# A minibinder against a Burkholderiaceae AMP-binding enzyme

The target was an AMP-binding enzyme from Burkholderiaceae, possibly a single domain of it.

Target sequence: PPPPPPLKKKLVDGAGEVVPVGEKGELCTKGYSVMLGYWDDEAKTAESVVDGWMRTGDLATFDADGYCNIVGRVKDMLIRGGENVYPREIEEFLFRHPKVQAVNVFGVPDPKYGEEVCAWIVLKPGQQATEEEIRAFCQGQIAHYKIPRYIRFVPEMPMTVTGKVQKFIMRERMIEELKLTVTATA

Starting binder sequence: STPDYLIAAEDDDGDIDLLFVWIGDDYIYVWIYNDGGFKYLRFPNGSDEFDEFLRELRRQYKRVQIFRLH

Computed backbone of the complex, before any changes:
């Protein structure tokens, strides 16, 4: 197959300045930006591309060896009771559970906390687990406010044909489920 | 080599996937950039599989544009 297109990377802060090694920044790429100038949406292009660098919406770090580690998405961060919660951090922790094949973490609306933490989990074939088992795995290992309030075990994640997980579908499904649960108790 | 086409696909969150497409004799080769990395797909040239892929892409994404690169 052909090789992937070449790609230059840098990490920037909110002012657009390159961040030091080891610090979080937004990942920017160069090598595609001219192509985005062909959109019929100048506002979208200006939002996404600055000086030939495309803002990816990913948060990352560079380590001392030059490896880029994705640590989250800018838009995926949620605020629970005034605390910033980064789904990727929780996903990577839960993925260490021996029964977990895949995990995606996202926020859902909550009247008390603004947002609450939700996790959808695909278990390895033949495995069974409970929400209590997953929460017990988290206790003492991650901060209490990061432990998912809602856990769903699903056969598969909703994905696009490009293999991208569709967290907005997960969020919409949880909103409907939680609303139906509240309606049923009334 | 230079791709034959670029496809830009905007999802409902406003994020853009980039798909780089090469039309070969036997296969259509696609590199997809999303989620901070590259993914690879290959479709037999002359089958309906690539057309079905494009139809699903247009159905699943808010906006899809195809650019001929040369």
């Amino acid at each position: 197959p052909p090789p992937p297109p070449p790609l230059k990377k840098k990490l920037v802060d909110g002012a657009g300045e390159v961040v030091p090694v080891g610090e979080k920044g937004e990942l920017c790429t160069k090598g595609y930006s001219v192509m985005l100038g062909y959109w019929d949406d100048e506002a979208k292009t200006a939002e996404s591309v600055v000086d030939g660098w495309m803002r990816t919406g990913d948060l990352a770090t560079f380590d001392a060896d030059g490896y880029c580690n994705i640590v989250g998405r800018v838009k995926d961060m949620l605020i629970r009771g005034g605390e910033n919660v980064y789904p990727r951090e929780i996903e990577e922790f839960l993925f260490r559970h021996p029964k977990v094949q895949a995990v995606n973490v996202f926020g859902v609306p909550d009247p008390k906390y603004g947002e609450e933490v939700c996790a959808w989990i695909v278990l390895k074939p033949g495995q069974q687990a409970t929400e209590e088992e997953i929460r017990a795995f988290c206790q003492g290992q991650i901060a209490h406010y990061k432990i998912p309030r809602y856990i769903r075990f699903v056969p598969e994640m909703p994905m696009t044909v490009t293999g991208k997980v569709q967290k907005f579908i997960m969020r919409e499904r949880m909103i409907e489920e939680l609303k139906l649960t509240v309606t049923a108790t009334a | 080599s230079t791709p034959d086409y670029l496809i830009a696909a905007e999802d409902d969150d406003g994020d853009i996937d980039l798909l780089f497409v090469w039309i070969g004799d036997d296969y259509i080769y696609v590199w997809i950039y999303n989620d901070g990395g590259f993914k690879y797909l290959r479709f037999p040239n002359g089958s309906d599989e690539f057309d079905e892929f494009l139809r699903e892409l247009r159905r699943q994404y808010k906006r899809v544009q195809i650019f001929r690169l040369h």

All structures and changes in binding described here were computed, and none was measured.

## The first hairpin and the edge strand

D12Y+D15Q was predicted to be beneficial and became the baseline, the best design so far, on which the next was built. Binder Tyr12 touched target Phe168, as the aspartate had, but offered it an aromatic ring. Binder Gln15 gave up a salt bridge to target Arg73 and lay against that residue and Gly57. Either mutation could have supplied the gain.

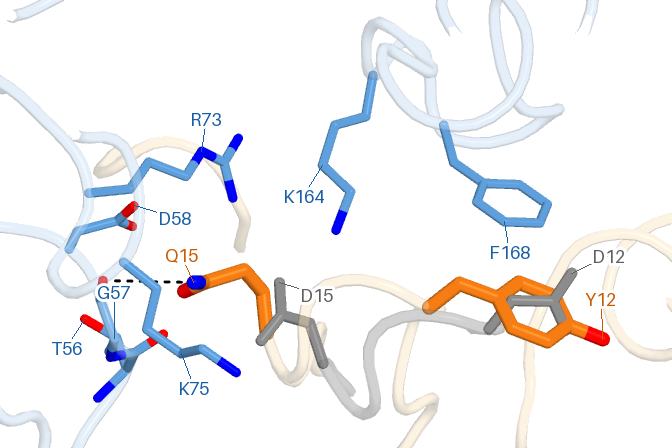
D15Q and D12Y near target Asp58, Arg73 and Phe168, with old side chains in gray, new ones in orange and target residues in blue. Here and below, any dashes link polar atoms that lie close in one sampled model; only those that persist from model to model count as bonds in the text.

With Q65E, computed binding went up, and the mutation was kept. Glutamate on the binder's last strand met target Trp39 just as glutamine had, and binder Leu6 picked up target Tyr32. These contacts did not clearly explain the improvement.

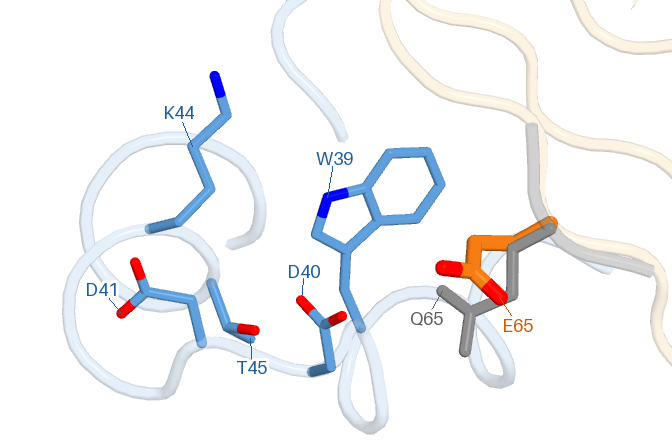
Q65E with target Trp39, Asp41 and Lys44.

D11H+Q60L was strongly disfavored by the calculation. In the baseline, binder Asp11 formed a salt bridge with target Lys164, and binder Gln60 hydrogen-bonded to the backbone of target Val161. Neither replacement was well suited to those polar roles, but the complex could not be modelled reliably, leaving the cause uncertain.

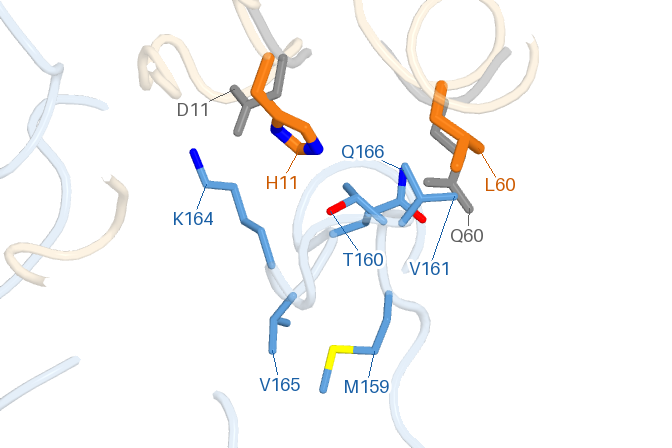
Q60L and D11H with target Thr160, Val161 and Lys164.

## The central strands

T2I+Y12D+L18I+F20H ranked far worse than the baseline. Binder Ile2 settled against target Tyr32, while binder Asp12, Ile18 and His20 kept their predecessors' partners. Histidine may have been too polar for target Pro5 and Tyr32, and aspartate a poor match for target Phe168, but the effects could not be separated.

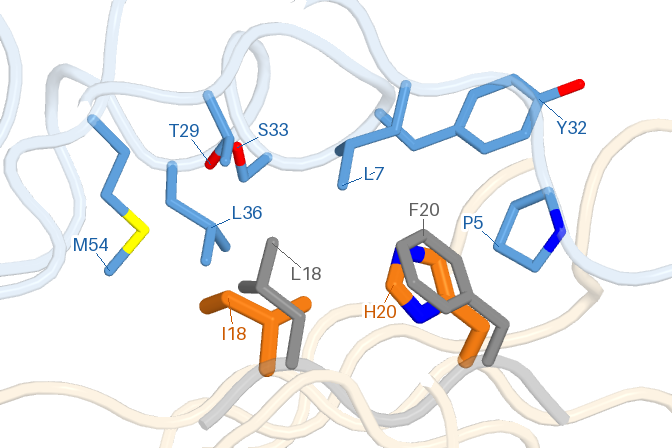
F20H and L18I with target Pro5, Tyr32 and Met54.

Q15R+Y33W was predicted to be deleterious. Binder Gln15 had hydrogen-bonded to both Asp58 and Arg73 of the target, as a neutral amide can. Arginine made a salt bridge with the former but brought positive charge close to the latter, a plausible cost. Binder Trp33 retained the tyrosine's contacts with target Leu7, Lys9 and Thr29.

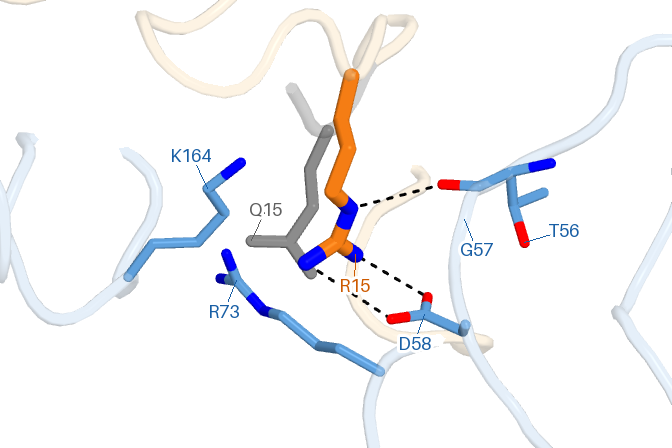
Q15R with target Thr56, Asp58 and Arg73.

Computed binding went down with I16L+N34H. Binder Leu16 reached target Trp39 but lacked the backbone pairing that isoleucine had made with target Thr56. Binder His34 still bonded to the backbone of target Thr162, yet lost the asparagine's bond to its side chain. The missing hydrogen bonds may have outweighed the added packing.

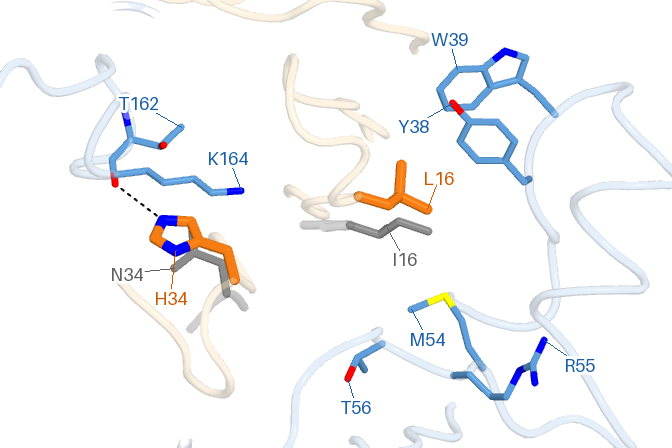
I16L and N34H with target Trp39, Met54, Thr56 and Thr162.

P3K+Q15M+L41E+E56F was predicted to be severely damaging. Binder Met15 lay along target Arg73 but could not reproduce the glutamine's hydrogen bonds. Binder Lys3 lost the proline's contact with target Tyr32, and binder Glu41 had no stable partner where leucine had grazed target Val161. Phe56, on the binder's helix, still touched that valine.

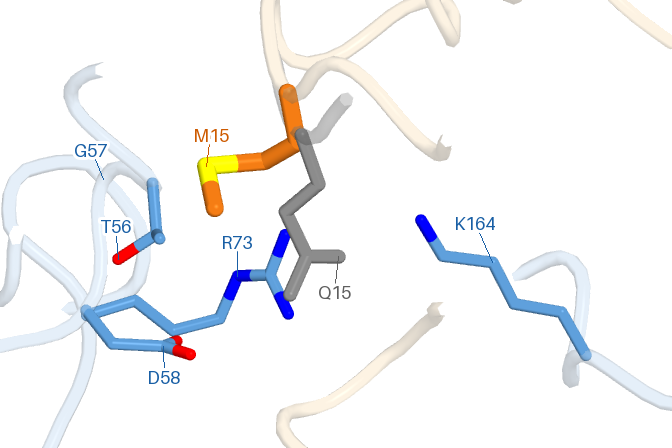
Q15M with target Thr56, Asp58 and Arg73.

P3N+Y33F+E56F+F67M also ranked far worse, and gave no trustworthy model of the complex. The mutations altered binder residues that had touched target Tyr32, the Leu7 patch, Val161 and Trp39, respectively. Losing the hydroxyl of binder Tyr33 was only one of several possible causes.

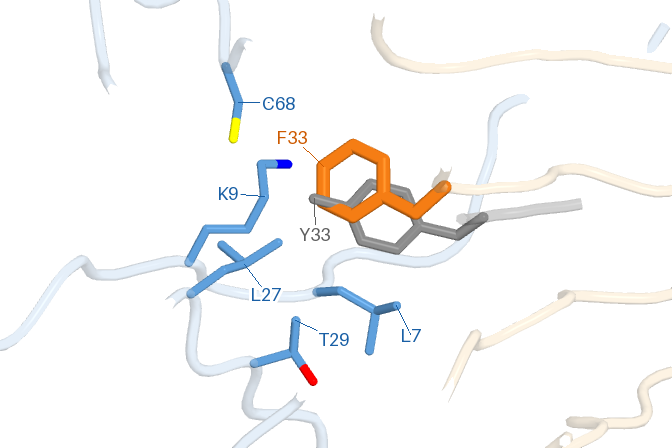
Y33F with target Leu7, Lys9, Leu27 and Thr29.

I16L+N34Q+D35E was favored by the calculation and became the baseline. This time binder Leu16 reached target Trp39 while preserving the backbone pairing with Thr56, so leucine's value appeared to depend on context. Binder Gln34 kept the hydrogen bonds to target Thr162 and packed against it too. Binder Glu35, longer than aspartate, gained a salt bridge with target Arg73, although it remained near the like charge of Asp58.

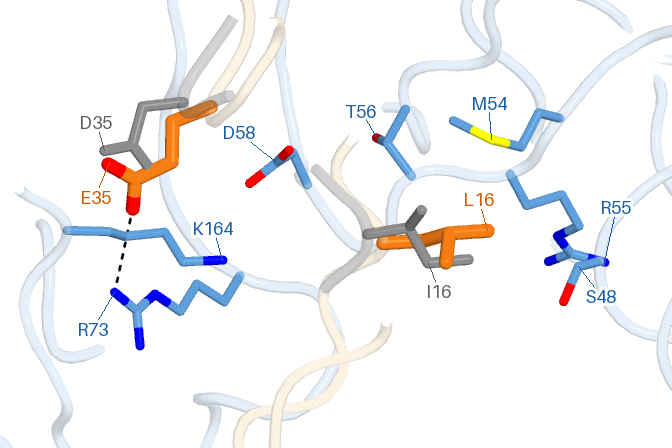
I16L and D35E with target Met54, Thr56, Asp58 and Arg73.

## The helix and the neighboring sheet

F53A alone was predicted to be deleterious. The ring of Phe53, on the binder's helix, had covered target Val161 and Thr162, whereas alanine only brushed the valine. Binder Gln34 also lost its packing against target Thr162, suggesting that the ring's bulk both buried this loop and supported neighboring contacts.

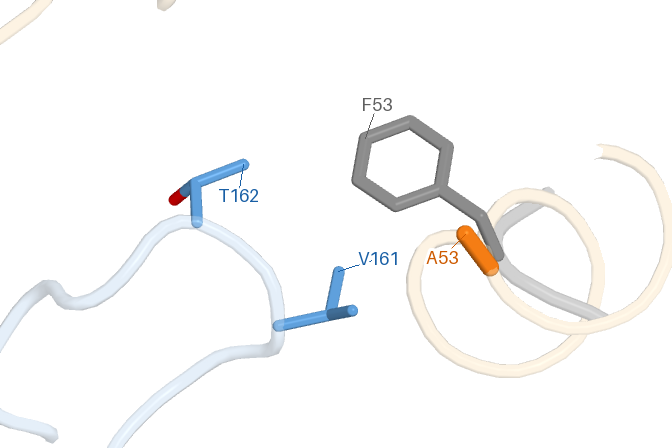
F53A with target Val161 and Thr162.

Y12D+L16I+W31Y+L57I ranked worse. Binder Ile16 gave up the leucine's reach to target Trp39, and binder Asp12 again replaced the ring beside target Phe168. Binder Tyr31 still lay along the target's N-terminal prolines and bonded to the Pro2 backbone, while binder Ile57 stayed on target Val161. The two reversions were therefore plausible, but unproven, causes.

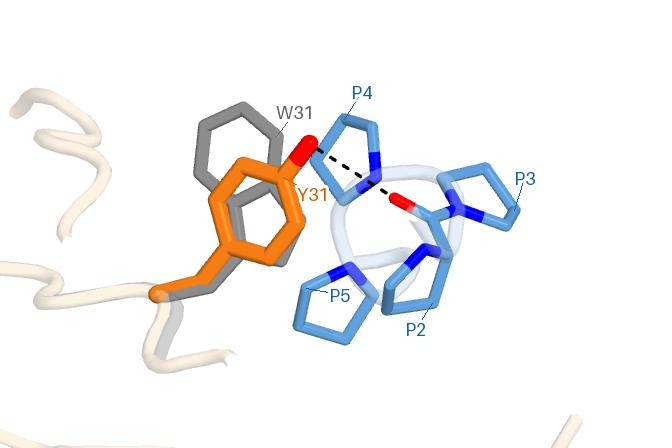
W31Y with target Pro2, Pro3, Pro4 and Pro5.

Computed binding fell sharply with Y33N+L69I. Binder Tyr33 had rested on target Leu7, Lys9 and Thr29, but the small, polar asparagine made no lasting contact. Binder Ile69 newly touched target Met35. The vacated patch was the likelier cost, although binder Asp13 also lost its hold on target Arg73 and Lys167.

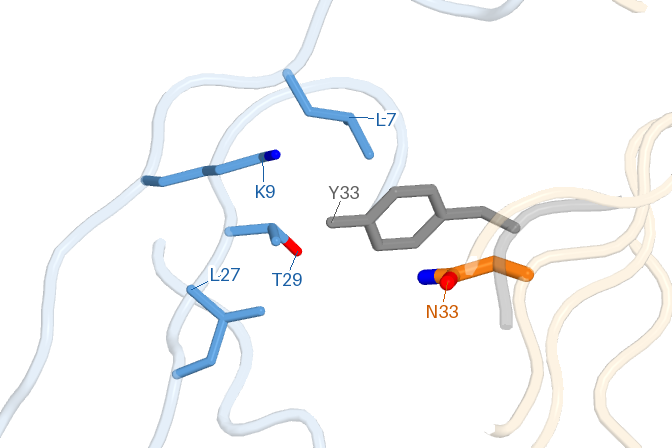
Y33N with target Leu7, Lys9 and Thr29.

## The polar contacts around target Arg73 and Thr162

Q15D+Q34D+E35D+L69F was heavily disfavored by the calculation. Binder Asp15 and Asp35 each formed a salt bridge with target Arg73, and binder Phe69 reached target Met35. However, the hydrogen bonds from binder Gln15 to target Asp58 and Lys164 disappeared, as did those from binder Gln34 to target Thr162. Aspartate's side chain cannot donate hydrogen bonds as an amide does, and clustering acids near target Asp58 may have added repulsion.

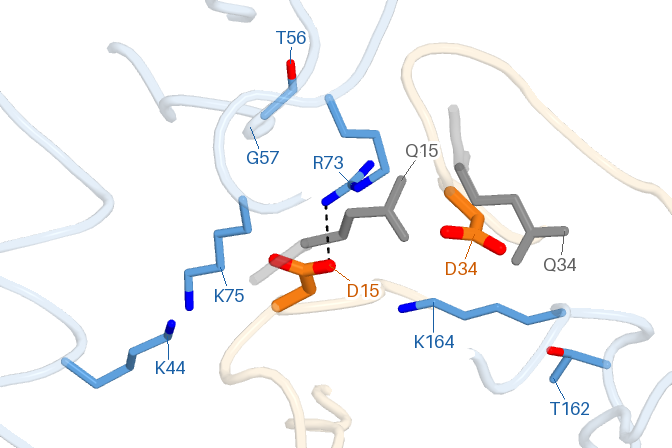
Q15D and Q34D with target Arg73, Thr162 and Lys164.

Y12L+E35D+F67Y was predicted to be damaging. Binder Leu12 still touched target Phe168, and binder Asp35 kept the salt bridge to target Arg73. Binder Tyr67 traded contact with target Trp39 for a bond to the Tyr38 backbone. Binder Gln15 lost its hydrogen bond to target Arg73, but no single mutation clearly accounted for the decline.

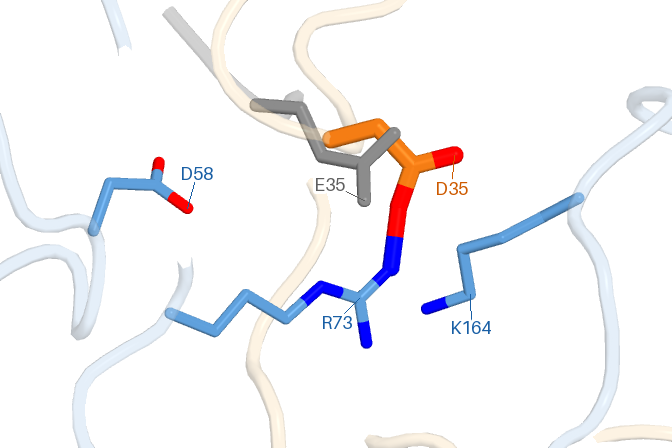
E35D with target Asp58, Arg73 and Lys164.

## The rim of the interface

Q60N was predicted to be neutral and was not carried forward. At the end of the binder's helix, the shorter amide preserved the contact with target Thr160 and the hydrogen bond to the Val161 backbone. An added bond from its own backbone to target Gln166 brought no evident benefit.

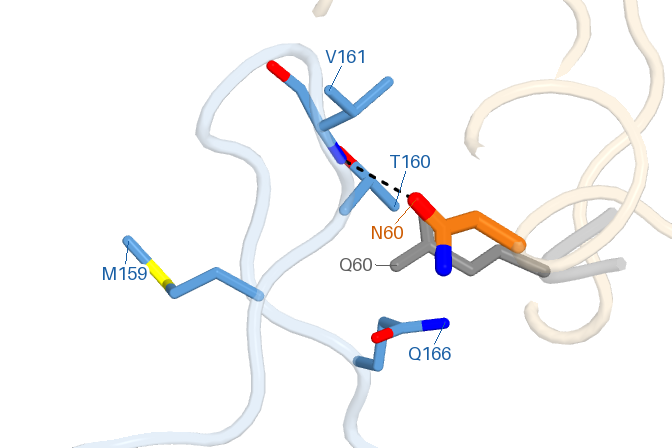
Q60N with target Thr160, Val161 and Gln166.

T2I+A8L+Y40L+R68P was predicted to be advantageous and became the baseline. Binder Ile2 gained contact with target Tyr32, and binder Leu8 offered target Trp39 more nonpolar surface than alanine had. Binder Leu40 took over the tyrosine's contact with target Pro1, while binder Pro68 only skimmed target Tyr38. Better hydrophobic coverage was a reasonable explanation, though no mutation was isolated and T2I had also appeared in a design that ranked far worse.

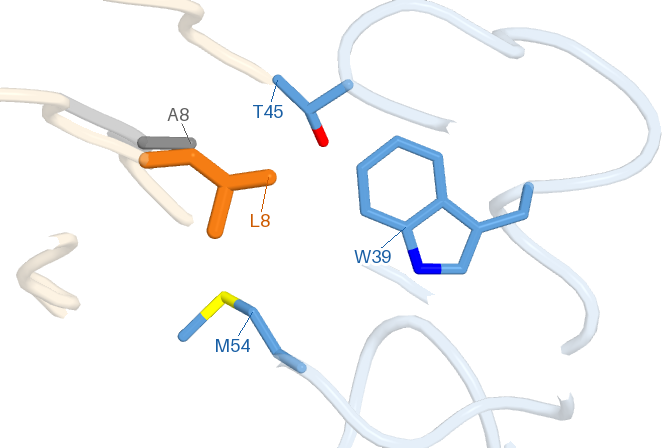
A8L with target Trp39, Thr45 and Met54.

Y12D+Q60R sent computed binding steeply down. Binder Arg60 bonded through its backbone to target Gln166 but lost the glutamine's contacts with Thr160 and Val161, including the hydrogen bond. Binder Asp12 remained beside target Phe168 without a ring to bury against it. Every design that removed Tyr12 ranked lower, though always in company with other mutations.

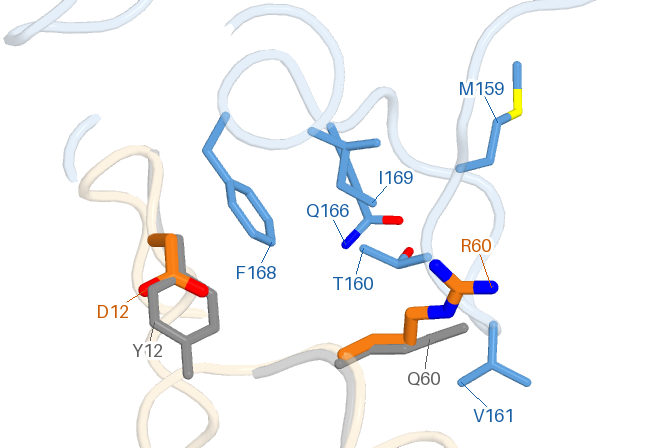
Q60R and Y12D with target Thr160, Val161, Gln166 and Phe168.

Y29F+F38L+R63K+L69F was predicted to be tolerated, ranking about level with the baseline, which stayed unchanged. Binder Phe29 touched target Pro1 and Pro2 without needing a hydroxyl. Binder Leu38 kept target Pro4 but lost Pro5 and Leu7, while binder Lys63 and Phe69 lost the contacts with target Lys44 and Tyr38, respectively. Binder Tyr33 newly engaged target Pro5, perhaps compensating.

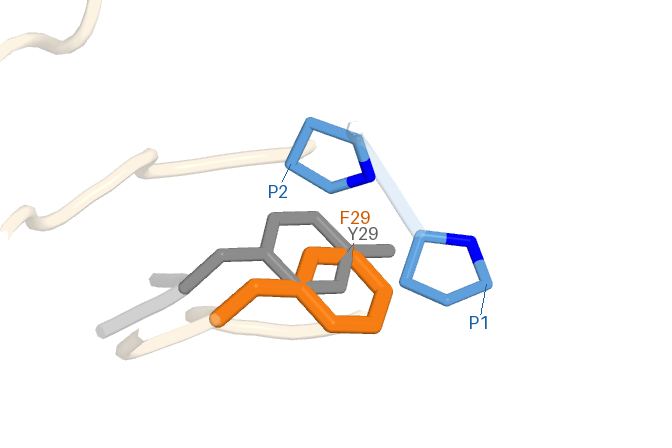
Y29F with target Pro1 and Pro2.

## The assembled interface

The best design carried T2I+A8L+D12Y+D15Q+I16L+N34Q+D35E+Y40L+Q65E+R68P. It ranked far better than the start, and its interface was predicted with confidence.

Final binder sequence: SIPDYLILAEDYDGQLDLLFVWIGDDYIYVWIYQEGGFKLLRFPNGSDEFDEFLRELRRQYKRVEIFPLH

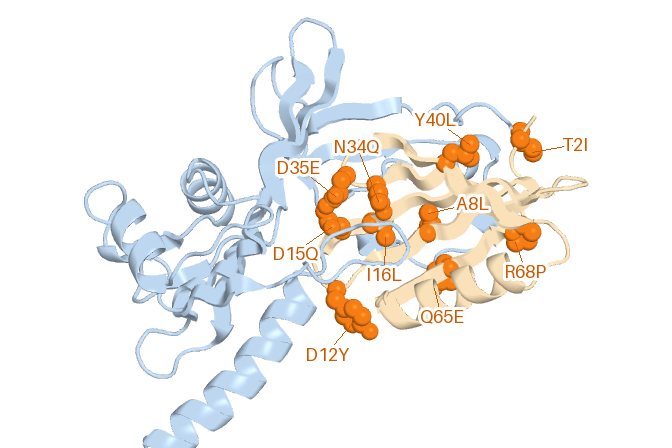
The whole final complex, with the target in pale blue, the binder in pale orange and side chains that differ from the start as orange spheres.

The predictions favored neutral amides at the polar center: binder Gln15 among target Asp58, Arg73 and Lys164, and binder Gln34 on target Thr162. Acids flanked them, with binder Asp11 and Asp17 paired with target Lys164, and binder Asp13 and Glu35 with target Arg73. Binder position 60 accepted either amide against the target's Val161 backbone, and glutamate was preferred to glutamine at binder position 65.

Around this center, the favored designs covered nonpolar surface. Binder Phe53, the clearest individually tested case, lay over target Val161 and Thr162. Binder Tyr12 met target Phe168, binder Tyr33 the Leu7 patch, and binder Phe20 and Trp31 the N-terminal prolines. Binder Leu8 faced target Trp39, and binder Leu16 lay on target Met54 while pairing its backbone with Thr56.

The calculations argued against shrinking binder Phe53 and, less directly because mutations came together, against replacing Tyr12 or Tyr33, putting a charge or methionine at position 15, shortening Glu35, or giving up the amides at positions 34 and 60. Extra salt bridges did not improve predicted binding in designs that sacrificed the central hydrogen bonds.